Researcher: The target is an exonuclease from Alphaproteobacteria, possibly a single domain of it: MRAKYIDRLAGEILTGEPDPDSFSTAHMERGKEMEAEARAWYAMTYAPVEQVGFIRLGRAGASPDSLVGDAGGLEIKTAMPTVHLPRLRKGELPNEHRAQVQGNLWISGRQWWDFMSYWPGLPPLVIRVPRDEAYIAKLAAAVDAFNEELDAAVDAIRTFQDFRRAAA

The starting binder is a nanobody: QVQLQESGGGLVQSGGSLRLSCAASRNISSSNMMGWYRQAPGNQRELVASIFSSGRTYYVDSVKGRFTISRDIAENTVYLQMNSLNPEDTAVYYCKGVWSSFRTTDPYWGKGTQVTVSS

Modelled complex:
């Protein structure tokens, strides 16, 4: 899985084209509408928000959903009731989103990130997550290792291309 | 930059009805969400009812079946119809609205209107 993902990214770098299985659908349009609704609920209840694009820190990047004031951010996940309701009962950041939330904190340099789970008609879950410096250090090390593997894959493809041109 | 002005508050006997109005200086058809909050003395403001741009509504359990949020796009006004009032509904009621521009999504508060329900 990791190796296949690296090969896909290398292909996108070398061709300048996204993977052809990438897409935007009516399915994703409904997700965007629900996310906007969640963001309005957050702004109504907590604080104004500002949507941002891609944020970089060196060779690492993040596409957070929103920034909140000077110190925080917001990550919104829409989740069907079968996922959302257990989250409400537990009241904690879901483990599968910890890397994304701490990644947003790492890349943005901000102090806290609100995680919001949302489904229309149900109460939202909002959890404030502070920086975890030990976890962020592990993320940074993993990203460095990933970028080294990606560089090797790209260089290997360029070497094959150079060899083929010289043989012609 | 958005002004919200509430009206329709006052004194009413238990079991009575009131209709609150919230006039907005910006088109409510473009709002993401409008709502009513209330604050009784010594308590925090609490959400009472809201209406999304889609028309979908939300009510806190204590007012379900008694209160109805609605809007009139032509009059640029949001309403809260409050029926079967009881003394526990006594509070200052605030209109609140959320609008988006380019990248920001911002809330705005009204100034509030007093509702007093006598036993």

How does it sit?

Modeller: Computation supplies both the structures and the verdicts on binding; nothing is measured. Numbering is sequential along each chain, not by an antibody scheme.

The binder covers a target helix, with N32, M33, V98 and P107 around the target's A40, W41, A43 and M44. The binder's Y37 and K96 hydrogen-bond to the backbone of that M44. In CDR2, F52 and Y58 meet the target's W41, and R56 forms a salt bridge with its E37. CDR3 runs along a target strand, R103 and T105 pairing backbone to backbone with the target's Q51 and V49.

Researcher: As a first step, does N32D/R103T leave the target bound more firmly?

Modeller: No, about as firmly, by prediction. In CDR1, D32 touches the target's A40 as asparagine does. In CDR3, T103 keeps the bond to the target's Q51, which uses only backbone atoms. The start remains the working design.

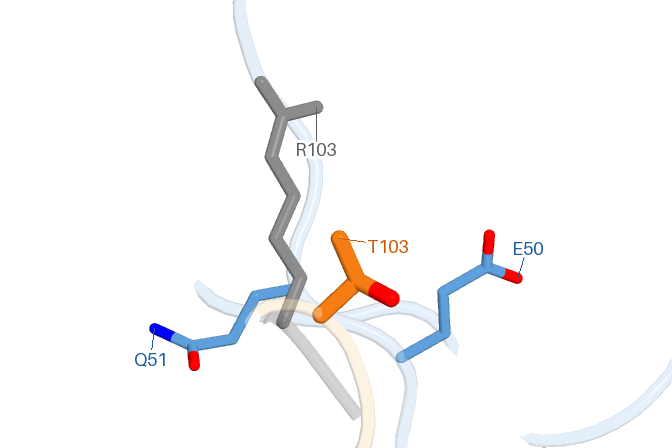
R103T beside the target's E50 and Q51, with the old side chain gray, the new one orange and target residues blue. Here and below, any dashes link polar atoms that lie close in one sampled model; some don't hold up in repeat predictions, and the text doesn't count them.

Researcher: Say we put T105N into the binder. Gain, loss or no real change?

Modeller: A large predicted loss, so T105 stays. Threonine bonds through its backbone to the target's V49, while the asparagine variant cannot be placed reliably. Threonine's branched side chain favors an extended backbone, which may help it pair with the strand.

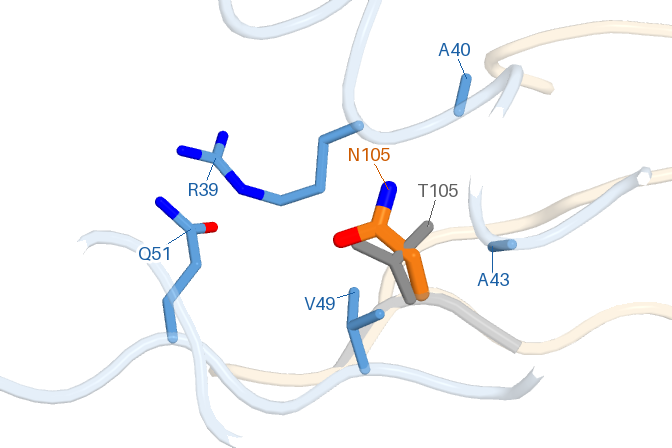
T105N with the target's R39, A40, A43, V49 and Q51.

Researcher: Is D106E better, worse or the same?

Modeller: Better in the prediction, and it joins the working design. This CDR3 aspartate only grazes the target's P48, whereas glutamate rests against it. The extra methylene probably supplies the reach, with no change in charge. The binder's T104 loses its contact with the target's E50.

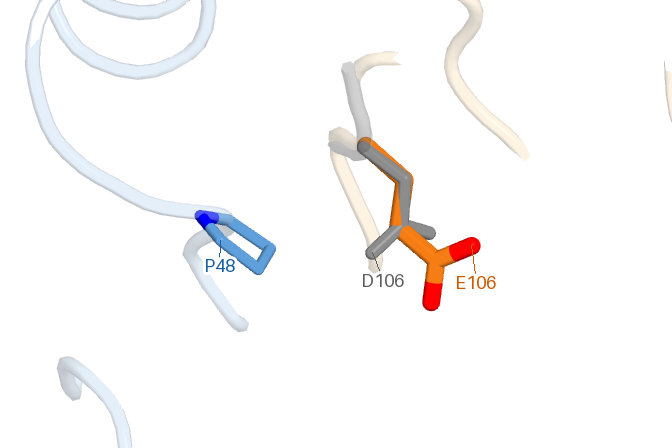
D106E next to the target's P48.

Researcher: I can only afford variants that improve binding. Does R56K/V98I qualify?

Modeller: It doesn't; predicted binding falls steeply, and neither change is kept. R56 holds the target's E37 and P120, and V98 in CDR3 fits against its A40, A43 and M44. The variant has no dependable placement, so either change could be responsible.

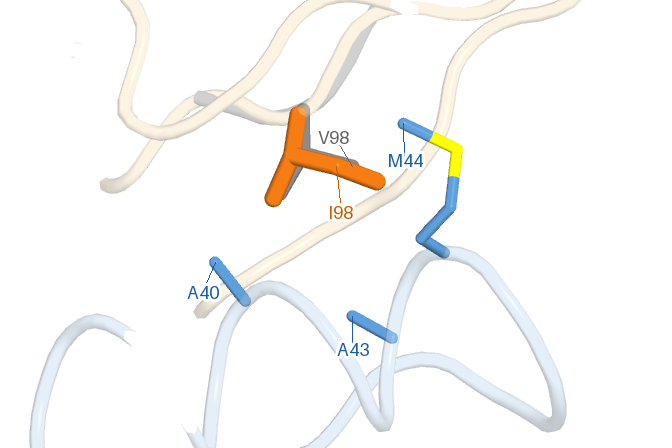
V98I among the target's A40, A43 and M44.

Researcher: Would S50R/F102Y raise or lower binding relative to the working design?

Modeller: Raise it, the prediction says, and both changes carry forward. Serine in CDR2 hardly reaches the target's W41. Arginine lies along its W41 and M44 and hydrogen-bonds to its T45, while the binder's L47 and Y58 lose W41 and V98 loses the target's A43. Neither residue at 102, in CDR3, makes a lasting contact. Arginine's long stem and polar tip offer the likelier explanation, but this step doesn't separate the changes.

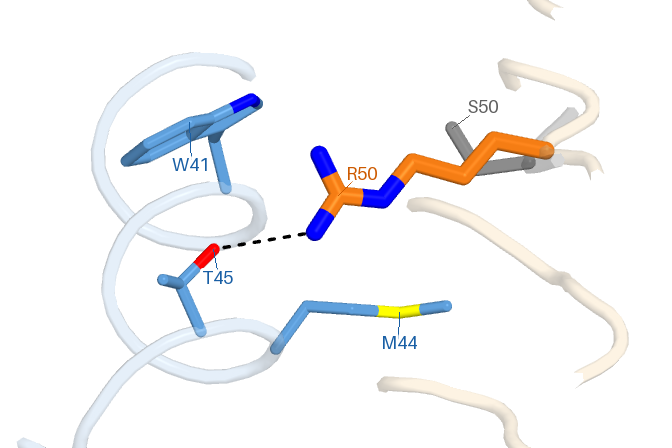
S50R with the target's W41, M44 and T45.

Researcher: What happens to binding with R103I?

Modeller: It is predicted to drop sharply, so R103 stays. Arginine leans on the target's Q51 as well as bonding to its backbone; with isoleucine, no trustworthy complex emerges. Since the similarly branched threonine is tolerated alongside N32D, lost polarity may matter more than shape.

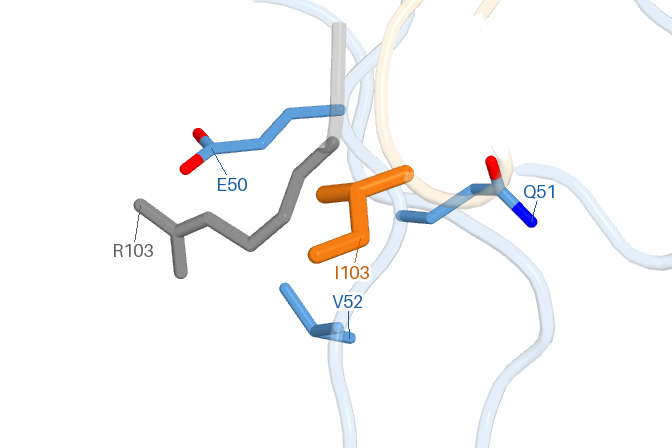
R103I, laid onto the earlier design's pose, near the target's E50, Q51 and V52.

Researcher: Does R56K alone hold the target more firmly than the working design does?

Modeller: No, far less firmly in the model, and it is dropped. Arginine bridges to the target's E37 and lies against its loop residues P120 and G121. Lysine keeps the charge but makes no persistent contact, suggesting that arginine's reach and flat guanidinium group matter. This change could account for the R56K/V98I result, leaving V98I unjudged.

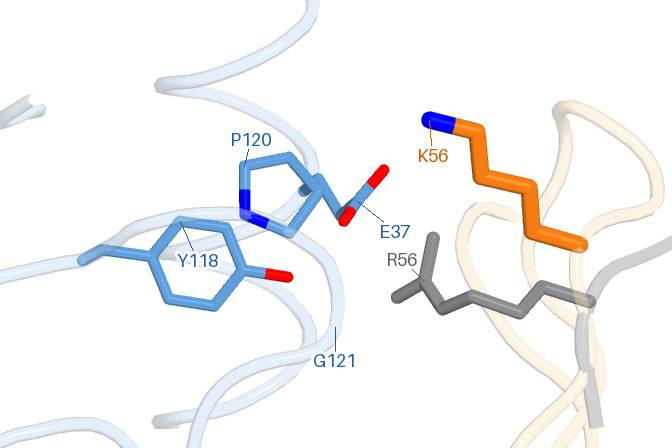
R56K with the target's E37, Y118, P120 and G121.

Researcher: Suppose we introduce R103Y/T105W. Gain, loss or no real change?

Modeller: A heavy predicted loss, and both are discarded. The original residues pair with the target's Q51 and V49, and T105 also touches its R39. The variant's position is uncertain. Big rings may crowd the strand pairing, though neither can be singled out.

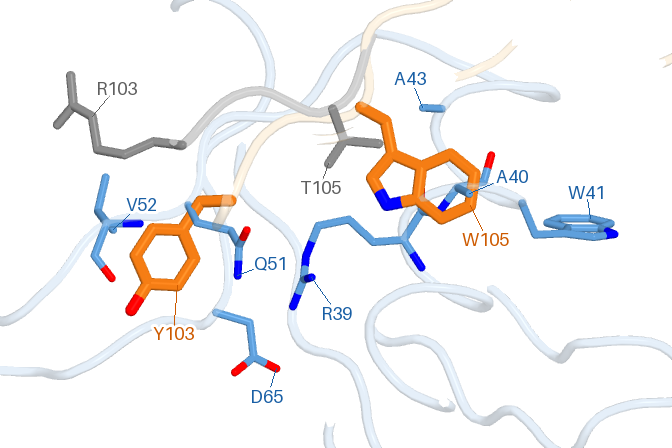
R103Y/T105W, laid onto the earlier design's pose, with the target's R39, A40, W41, A43, Q51, V52 and D65.

Researcher: Is R103K better, worse or the same as the working design?

Modeller: About the same, as modelled, so arginine remains. Lysine keeps the backbone bond to the target's Q51 without the additional packing against it. That packing seems dispensable, and a swap that is costly at binder position 56 is tolerated here.

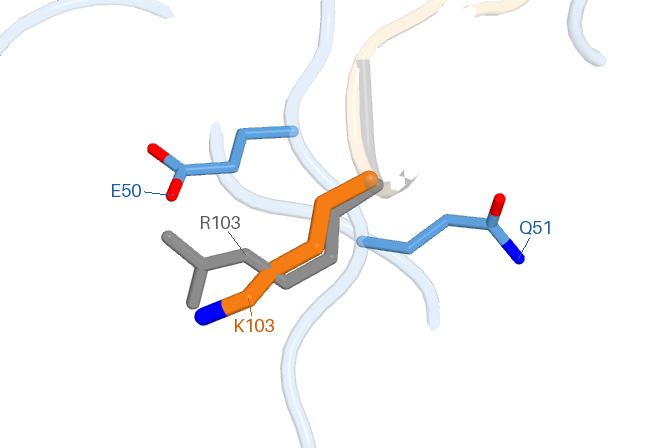
R103K beside the target's E50 and Q51.

Researcher: Does F52P/V98P qualify as an improvement?

Modeller: It doesn't; expected binding is far lower, and the pair is set aside. F52 rests on the target's E37, and V98 on its A40 and M44, but the variant finds no convincing arrangement. Proline lacks a backbone NH and restricts the chain, so either change might distort its loop.

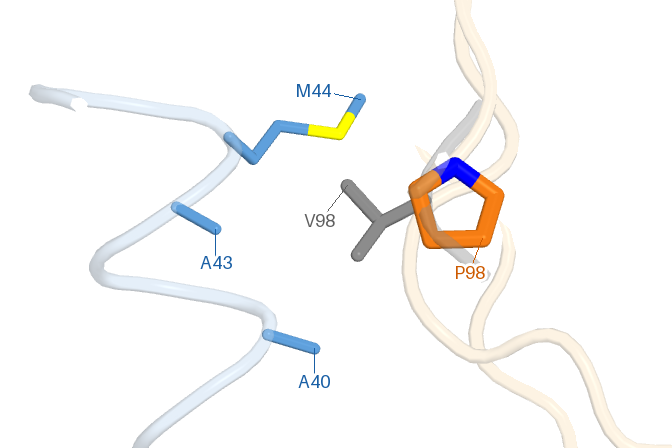
V98P, laid onto the earlier design's pose, with the target's A40, A43 and M44.

Researcher: Would N32T/F52Q be expected to raise or lower binding?

Modeller: Lower it greatly, by prediction, so neither is adopted. T32 loses asparagine's contact with the target's A40, and Q52 merely brushes its E37 and Y118. The binder's R56 also loses its salt bridge, and R50 lets go of the target's M44 and T45. The phenylalanine ring may brace those CDR2 neighbours, though N32T could contribute.

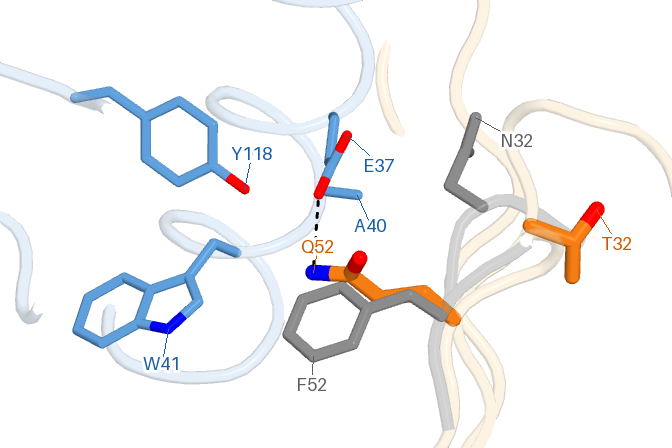
N32T/F52Q with the target's E37, A40, W41 and Y118.

Researcher: What happens with R50N/E106Y?

Modeller: Predicted binding goes down, and the working design stands. N50 only skims the target's W41 and M44 and loses the bond to its T45, while Y106 still meets its P48. The binder's Y58 regains the target's W41 and R56 bonds to its Y118, but T105 loses its R39. Asparagine is plausibly too short, although the tyrosine's part is unresolved.

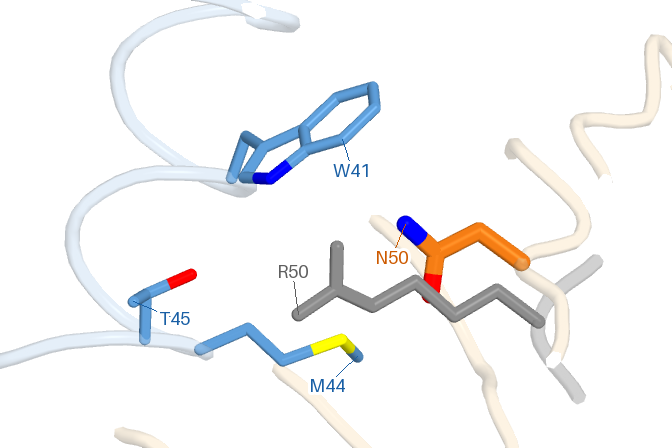
R50N near the target's W41, M44 and T45.

Researcher: Does F52D/T105M leave the target more firmly bound?

Modeller: No, less firmly according to the prediction, so both are left out. D52 replaces a ring with a negative charge beside the target's E37, which should repel it, and the binder's R50 again loses the target's M44 and T45. M105 keeps the contacts with the target's V49 and R39 and adds its A40, so threonine isn't essential for strand pairing. Suspicion falls on the aspartate, without proof.

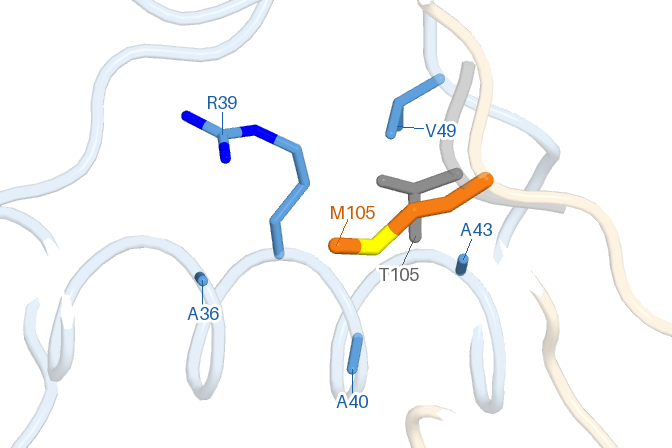
T105M with the target's A36, R39, A40, A43 and V49.

Researcher: Say we make M33I/T104I. Gain, loss or no real change?

Modeller: A predicted gain, and both enter the working design. In CDR1, I33 covers the target's A40, W41 and M44 just as methionine does. In CDR3, threonine scarcely meets the target's V49 and E50, whereas I104 settles against that E50. The binder's T105 also gains the target's A40. A stiffer side chain at 33 or more nonpolar surface at 104 could explain it.

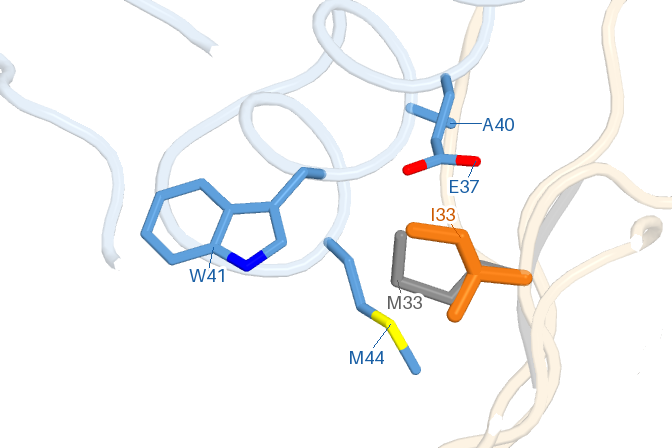
M33I with the target's E37, A40, W41 and M44.

Researcher: Is I33Y/R56E better, worse or the same?

Modeller: Much worse in the prediction, with no reliable binding geometry, so neither stays. Tyrosine may be too bulky for isoleucine's place against the target's A40, W41 and M44. Glutamate replaces the salt-bridge partner of the target's E37 with a like charge. Either could be enough.

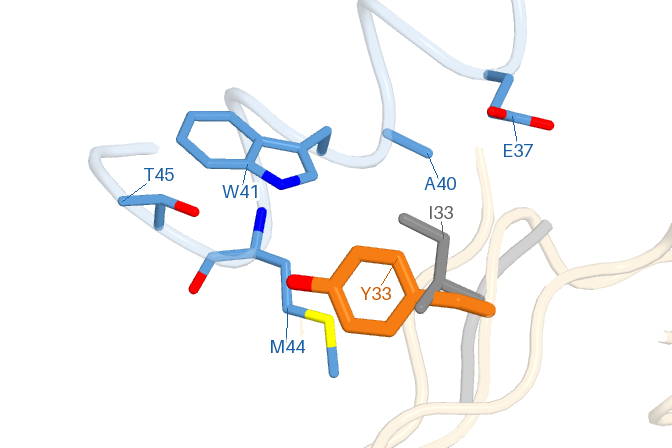
I33Y, laid onto the earlier design's pose, with the target's E37, A40, W41, M44 and T45.

Researcher: Does R103A qualify as an improvement?

Modeller: It doesn't; computed binding drops a long way, and R103 is retained. Arginine now lies against the target's E50 and Q51 and forms a salt bridge with that E50, besides its backbone bond. The alanine variant cannot be positioned with confidence. With lysine and threonine tolerated in earlier backgrounds, a polar side chain seems to matter, though the contacts don't fully explain why.

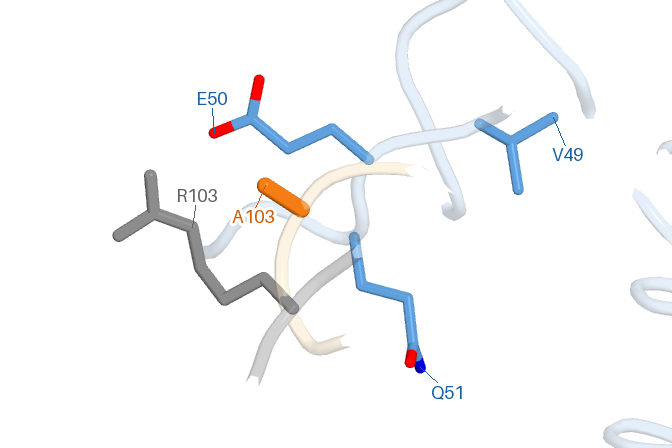
R103A, laid onto the earlier design's pose, beside the target's V49, E50 and Q51.

Researcher: Which design is best overall?

Modeller: The one carrying M33I/S50R/F102Y/T104I/D106E: QVQLQESGGGLVQSGGSLRLSCAASRNISSSNIMGWYRQAPGNQRELVARIFSSGRTYYVDSVKGRFTISRDIAENTVYLQMNSLNPEDTAVYYCKGVWSSYRITEPYWGKGTQVTVSS

It is predicted to bind far better than the start, with a confidently modelled interface.

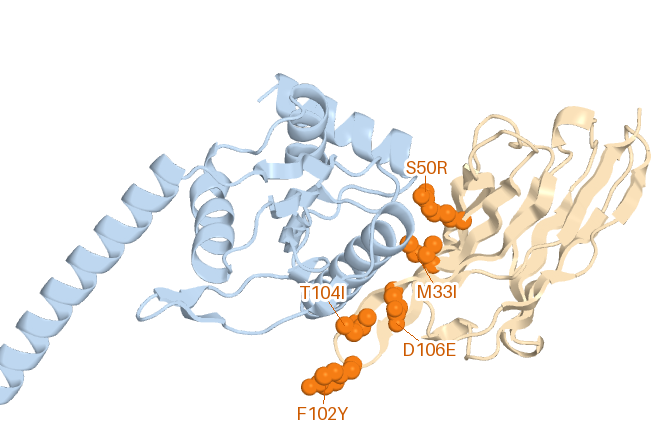
The final complex, target pale blue and binder pale orange, with side chains that differ from the start as orange spheres.

Researcher: What does this target want from a binder?

Modeller: The predictions favor nonpolar cover for the target's A40, W41, A43 and M44, supplied by the binder's I33, V98 and P107, with Y37 and K96 against that M44. They favor a long side chain at binder position 50 to reach the target's W41, although R50's bond to T45 is absent from the final model. Beside the target's E37, they favor phenylalanine at binder position 52 and, specifically, arginine at 56.

Along the target's strand, they favor backbone pairing from binder positions 103 and 105, with arginine or lysine at the former and threonine at the latter. I104 lies against the target's E50, and E106 reaches its P48.

On their own, the binder changes R56K, R103I, R103A and T105N each cost much predicted binding. Acids facing the target's E37, prolines at binder positions 52 and 98, and large rings at 33, 103 and 105 also look best avoided, though that evidence comes only from paired changes.